Student: The target is UPF0225 protein Slit_2346, from Pseudomonadota: MKNQVTLCPCGSKKSFSACCAAYLDGSQIAATAEALMRSRYTAYAMLREDYLLATWHASARPASLGLAEDVPTKWLGLEVKRCEQQDADHAIVEFVARYKVGGRAYRLHEVSRFVRETGQWFYLDGDVG

The starting design is a 63-residue minibinder: QNEEEIEEKAFEYMKKKFKKRHPKDFKKWEKKGSSMKSFKKFMSKYIPGIILYNYVKDILKEQ

Here is the predicted structure of the unmutated complex.
Amino acid sequence: MKNQVTLCPCGSKKSFSACCAAYLDGSQIAATAEALMRSRYTAYAMLREDYLLATWHASARPASLGLAEDVPTKWLGLEVKRCEQQDADHAIVEFVARYKVGGRAYRLHEVSRFVRETGQWFYLDGDVG
Amino acid sequence: QNEEEIEEKAFEYMKKKFKKRHPKDFKKWEKKGSSMKSFKKFMSKYIPGIILYNYVKDILKEQ
Repeated sequence: MKNQVTLCPCGSKKSFSACCAAYLDGSQIAATAEALMRSRYTAYAMLREDYLLATWHASARPASLGLAEDVPTKWLGLEVKRCEQQDADHAIVEFVARYKVGGRAYRLHEVSRFVRETGQWFYLDGDVG
Repeated sequence: QNEEEIEEKAFEYMKKKFKKRHPKDFKKWEKKGSSMKSFKKFMSKYIPGIILYNYVKDILKEQ
């Protein structure tokens, strides 16, 4: 049997059950923008659109993302390049993610902005480069 | 095919997709002048949009 060590997609080197699962099931709230960003990456990899929308700041939140309807995407890895706490309630996380679509490998590089409201971090928007 | 031609074809494909998926934001974009430049900014707000756009561009290059 091989489901005993399923590493978290986010690249933390922990098992999924010891890492992002608690964020995705709502039993734990991310305490930092980086933790939120990693949990959102895992949500993309697991098609958890509900989690993505719930952690999106309302000012920029889309009505839907259509993840289940899109071209199948296999997420291959995440590297967090830097985290910068701009003040108590604003942060950025720069990352590179790799993925495959239709047998083709791609890189996604984003500088993502996060805001904290009422003790909870939300994704706001980002610059893709 | 040159890059400009590929981008234009990909843009037309993505407009149809986004009109269906993000109809309210698509209408906002249309009211602002409907430029390809502003559409890329609109599309880049969504990781699924970025993924599809890059893929569509690549399959168009193979034609």

How does it sit?

Tutor: All structures and outcomes here are computed predictions, not measurements. The binder's fourth helix lays Ile47, Ile50 and Ile51 against a nonpolar surface including target Tyr44, Trp75, Tyr99 and Leu108, then reaches target Tyr106 and Arg104. From the first helix, binder Arg21 forms a salt bridge with target Asp70. Each candidate edits the best binder so far, the template.

Student: What happens with p.Arg21Lys, p.Ser44Glu and p.Tyr46Phe?

Tutor: Binder Arg21 pairs with target Asp70, third-helix Ser44 grazes target Val128, and loop residue Tyr46 rests against target Trp56 and Pro62. Predicted affinity is higher, and this becomes the template. Lysine keeps the bridge and hydrogen-bonds to target Gly66's backbone, glutamate meets target Val128, and phenylalanine contacts target Pro62 and Leu65. A closer fit along that target loop may explain the gain.

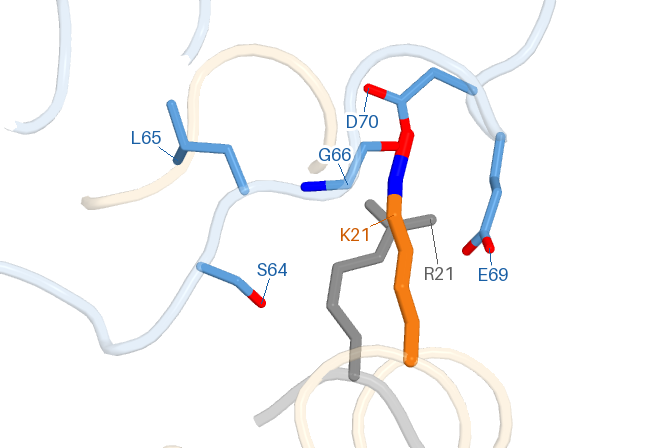
Here p.Arg21Lys appears near target Gly66 and Asp70, with the old side chain gray, the new orange and target residues blue. The close-ups each come from a single predicted structure, whose polar contacts are dashed; only those that persist from model to model count as bonds in the text.

Student: And p.Asp25Asn, p.Glu44Asp, p.Ile51Val and p.Glu62Asp?

Tutor: In order, the originals touch target Pro62 and Ala63; Val128; Trp75 and Tyr99; and Arg104. Predicted affinity is much lower, with no reliable placement. Shortening three contacting side chains together may loosen the fit.

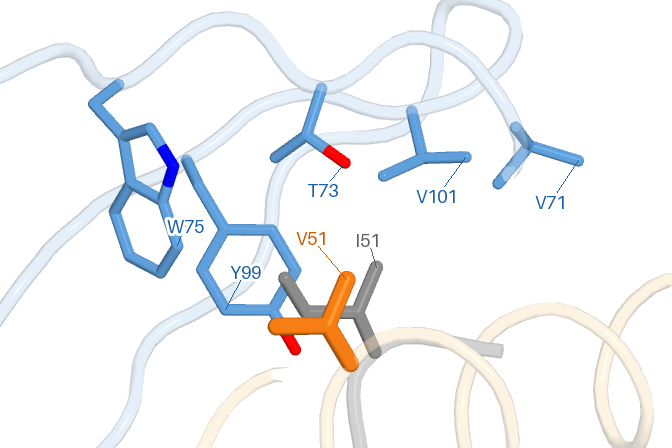
The edit p.Ile51Val is shown beside target Trp75 and Tyr99.

Student: What about p.Lys21Met, p.Ile47Leu and p.Asp58Met?

Tutor: The lysine bridges to target Asp70, the isoleucine contacts target Tyr44, Trp75 and Leu108, and the aspartate hydrogen-bonds to target Tyr106. This candidate has far lower predicted affinity. Its position is uncertain, but methionine cannot replace those polar links, a plausible cost.

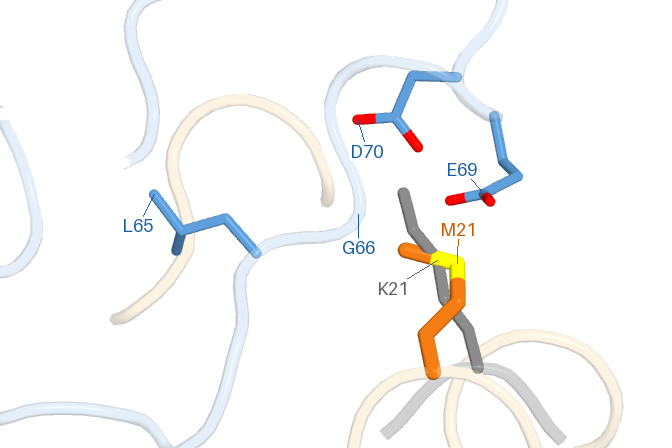
Target Gly66 and Asp70 appear around p.Lys21Met.

Student: How about p.Phe46Tyr, p.Ile51Thr, p.Asp58Glu and p.Ile59Leu?

Tutor: The first three originals contact target Leu65, Trp75 and Tyr106 respectively, while binder Ile59 skims target Arg104. Predicted affinity is sharply lower. No dependable arrangement emerges; polar threonine may suit the aromatic patch poorly.

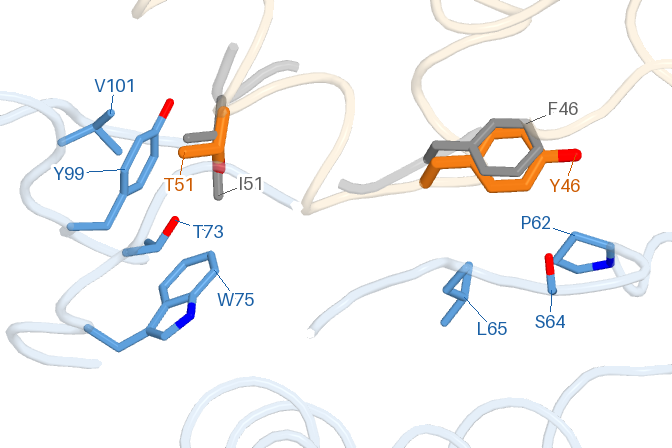
The edits p.Ile51Thr and p.Phe46Tyr appear with target Trp75, Tyr99, Pro62 and Leu65.

Student: What of p.Ile47Thr, p.Pro48Met, p.Ile50Val and p.Glu62Asp?

Tutor: These fourth-helix residues touch, in order, target Tyr44, Trp75 and Leu108; Leu67 and Asp70; Leu108 and Val128; and Arg104. The result is higher predicted affinity, so all four edits join the template. Threonine hydrogen-bonds to target Tyr44, methionine lies against that ring, valine makes little contact, and aspartate keeps the salt bridge. Engaging the tyrosine both ways may help, though no edit is isolated.

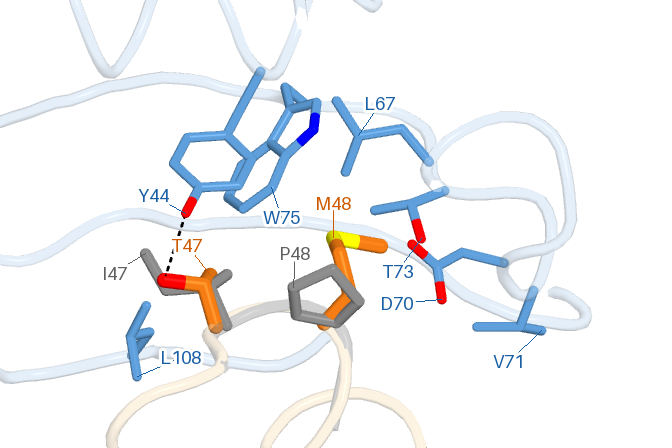
Target Tyr44, Asp70 and Trp75 accompany p.Pro48Met and p.Ile47Thr.

Student: And p.Glu44Ser, p.Phe46Tyr and p.Met48Phe?

Tutor: The glutamate touches target Val128, the phenylalanine target Pro62 and Leu65, and the methionine target Tyr44 and Asp70. Predicted affinity comes out far lower. The new rings miss target Leu65 and Tyr44, and other contacts along target residues 62–64 disappear, suggesting a poorer seat.

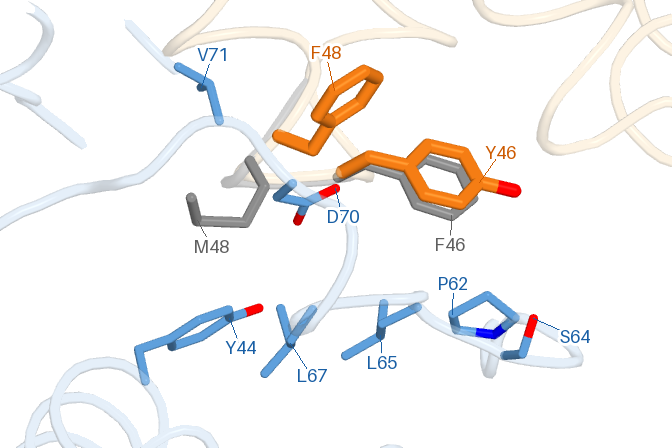
Here p.Met48Phe and p.Phe46Tyr appear with target Tyr44, Pro62, Leu65 and Asp70.

Student: What do p.His22Glu, p.Lys41His and p.Thr47Lys do?

Tutor: The originals hydrogen-bond to target Ser64, Gly126 and Tyr44 respectively, and binder Lys41 also pairs with target Asp127. Predicted affinity is much lower. The new lysine bridges to target Glu110, but binder His41 has no steady partner and binder Lys21 leaves target Gly66. Such losses may outweigh the new bonds.

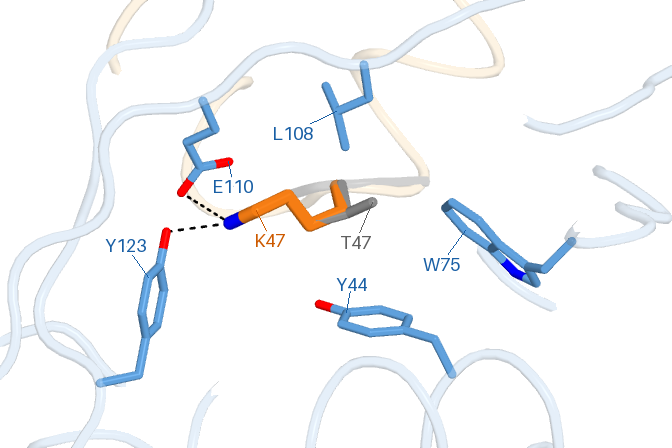
The edit p.Thr47Lys is drawn with target Tyr44, Glu110 and Tyr123.

Student: How do p.Lys21His, p.Lys45Phe, p.Met48Ile and p.Tyr55Leu fare?

Tutor: The lysines bond to the target backbone at Gly66 and Ala60, the methionine meets target Tyr44, and the tyrosine covers target Val101, Gly102, Arg104 and Tyr106. Far lower predicted affinity follows, without a trustworthy pose. Several separate anchors may be disturbed at once.

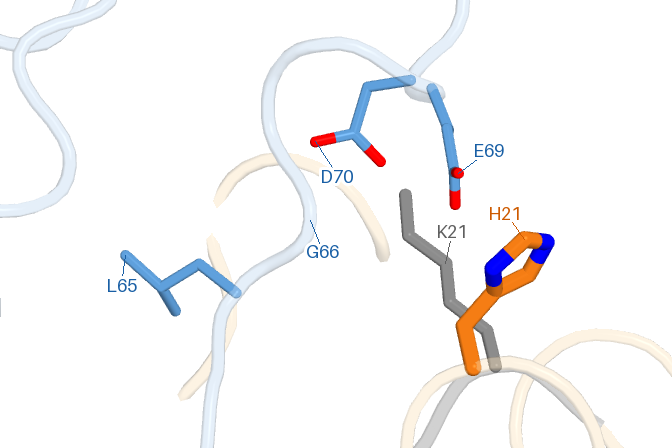
With the variant laid onto the template's pose, p.Lys21His appears near target Gly66 and Asp70.

Student: And p.Phe46Tyr, p.Met48Ile, p.Ile51Lys and p.Tyr55Phe?

Tutor: Their existing partners include target Leu65, Tyr44, Trp75 and Val101, respectively. Predicted affinity is greatly lower, and the docking is unresolved. Burying lysine's charge in a nonpolar patch is one possible penalty.

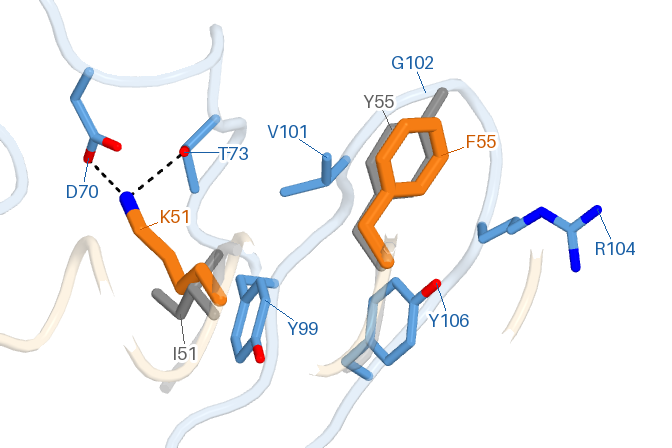
Target Tyr99, Val101 and Tyr106 are shown with p.Ile51Lys and p.Tyr55Phe.

Student: What about p.Lys41Arg, p.Glu44Ala and p.Asp58Glu?

Tutor: The lysine and glutamate engage the target strand at Gly126–Val128; the aspartate bonds to target Tyr106. This candidate's predicted affinity is much lower. Binder Glu58 gains a salt bridge to target Arg104 but loses the hydrogen bond, while arginine and alanine largely release the strand, probably a poor trade.

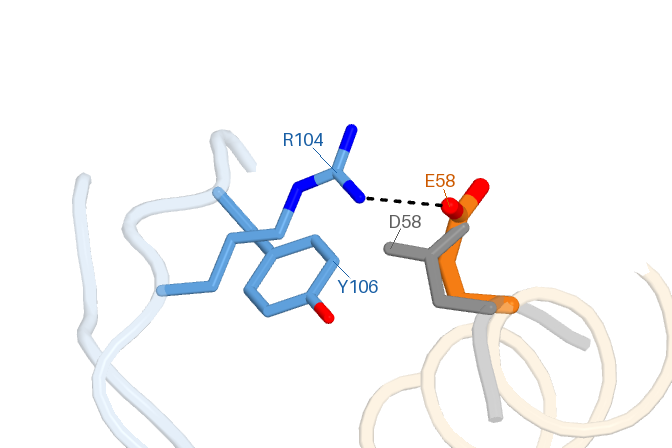
The edit p.Asp58Glu appears beside target Arg104 and Tyr106.

Student: What of p.Phe11Leu, p.Phe18Leu and p.Ile59Glu?

Tutor: Neither first-helix phenylalanine has a lasting target contact, and the isoleucine only brushes target Arg104. Predicted affinity is essentially unchanged, so the template stays. Glutamate bridges to that arginine, but competition from water may limit the benefit.

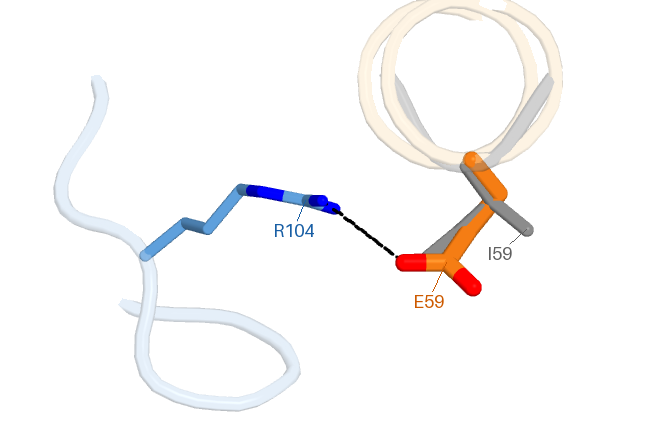
Target Arg104 is drawn with p.Ile59Glu.

Student: And p.Asp25Trp, p.Glu44Gln, p.Phe46Val and p.Leu52Trp?

Tutor: The aspartate and phenylalanine share target Pro62, the glutamate touches target Val128, and the leucine target Val71. Predicted affinity is far lower. No clear binding mode remains; two tryptophans could crowd the interface while valine leaves a gap.

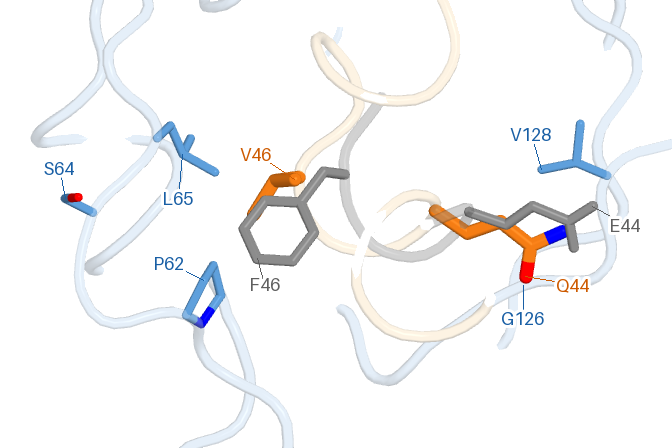
Here p.Phe46Val and p.Glu44Gln appear with target Pro62, Leu65 and Val128.

Student: How about p.Asn2Ser, p.Lys17Arg and p.Met36Lys?

Tutor: None of the originals consistently touches the target. Predicted affinity holds about level, and the template is kept. Arginine adds a hydrogen bond to target Glu69's backbone, which apparently contributes little.

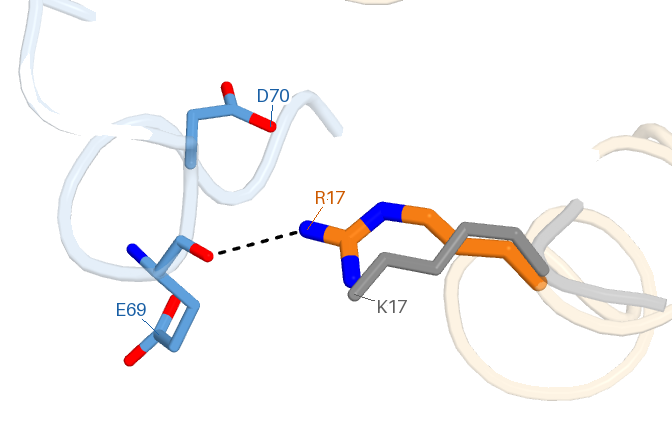
The edit p.Lys17Arg is shown near target Glu69 and Asp70.

Student: What happens with p.Lys21Arg, p.Met48Phe and p.Asp62Asn?

Tutor: The lysine bridges to target Asp70, the methionine contacts target Tyr44, and the aspartate pairs with target Arg104. Predicted affinity ends up much lower. Arginine bridges to both target Glu69 and Asp70, but phenylalanine misses the tyrosine and neutral asparagine loses its salt bridge. Those losses may dominate.

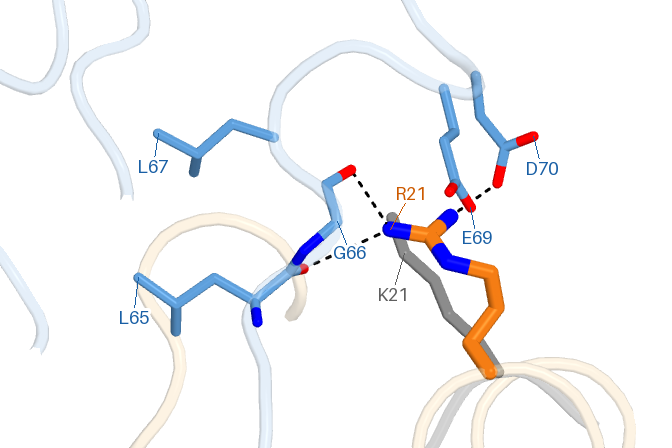
Target Gly66, Glu69 and Asp70 accompany p.Lys21Arg.

Student: And p.Glu44Ser, p.Val50Ala, p.Asn54Lys and p.Asp58Asn?

Tutor: The glutamate meets target Val128, which the valine grazes; the other two touch target Tyr106. The candidate shows far lower predicted affinity and cannot be placed reliably. Adding positive charge and removing negative charge near target Arg104 may be unfavorable.

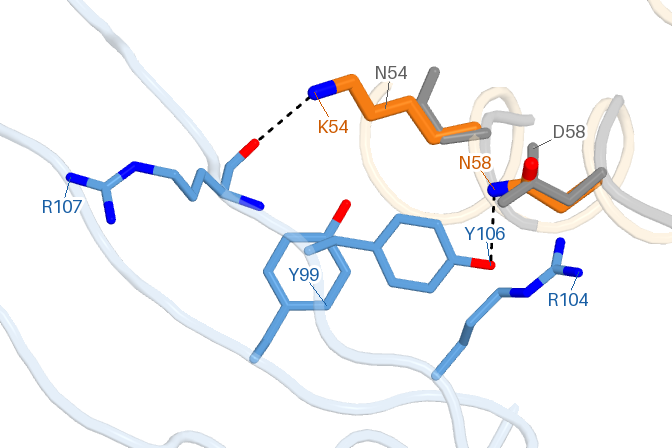
The edits p.Asp58Asn and p.Asn54Lys appear with target Arg104 and Tyr106.

Student: What about p.Val50Leu, p.Leu52Thr and p.Tyr55Phe?

Tutor: The valine skims target Leu108 and Val128, the leucine meets target Val71, and the tyrosine lies around target Val101. Predicted affinity is sharply lower. With the pose uncertain, contacts cannot explain why.

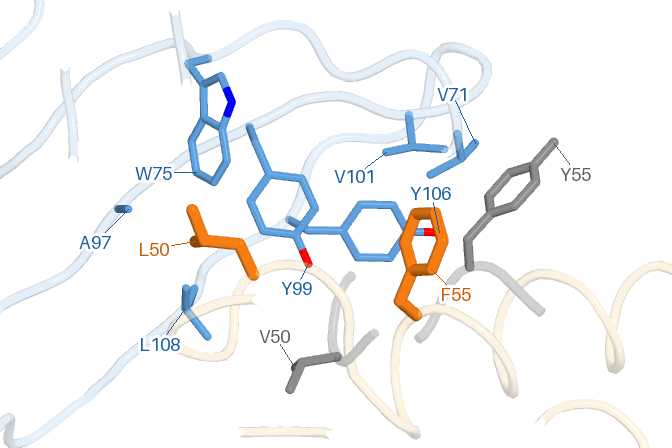
Laid onto the template's pose, p.Tyr55Phe and p.Val50Leu appear with target Val101, Tyr106 and Leu108.

Student: And p.Lys41Arg, p.Glu44Tyr and p.Asp58Asn?

Tutor: The originals engage target Asp127, Val128 and Tyr106, respectively. Predicted affinity is much lower. Tyrosine and asparagine keep their predecessors' contacts, but arginine again releases the strand and binder Lys45 leaves target Ala60 and Pro62, possibly loosening the third helix's hold.

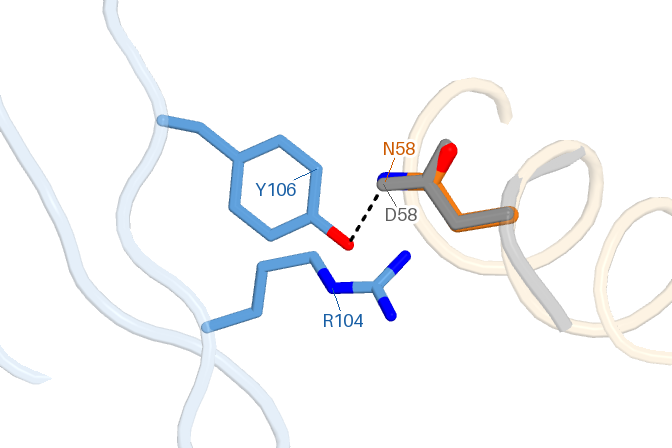
Target Arg104 and Tyr106 are shown with p.Asp58Asn.

Student: Which design is best overall?

Tutor: The fifth candidate, carrying p.Arg21Lys, p.Ser44Glu, p.Tyr46Phe, p.Ile47Thr, p.Pro48Met, p.Ile50Val and p.Glu62Asp: QNEEEIEEKAFEYMKKKFKKKHPKDFKKWEKKGSSMKSFKKFMEKFTMGVILYNYVKDILKDQ

Its predicted affinity is far higher than the starting design's, and its interface is confidently modelled.

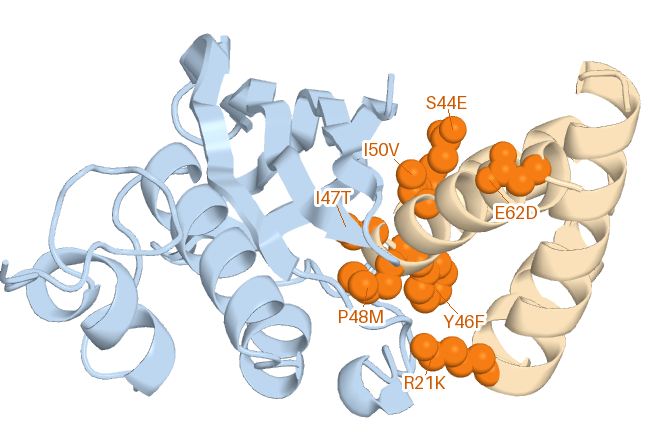
The whole complex shows the target in pale blue, the binder in pale orange and side chains changed from the start as orange spheres.

Student: What does this target want from a binder?

Tutor: Because the edits come in groups, individual preferences are inferences. On the binder's fourth helix, the predictions favor a small hydroxyl at Thr47 and flexible, nonpolar Met48 against target Tyr44, with hydrophobic Ile51 on target Trp75 and Tyr99. Around target Arg104 and Tyr106, they favor the binder's aromatic Tyr55 and acidic Asp58 and Asp62.

Binder Lys21, Lys45 and Phe46 hold the target stretch from Ala60 to Asp70, while binder Lys41 and Glu44 hold the target's Gly126–Val128 strand. The predictions argue against combinations that put smaller or polar residues at binder position 51, put phenylalanine at 48, replace Lys41 or Asp58, or trade established contacts for extra salt bridges.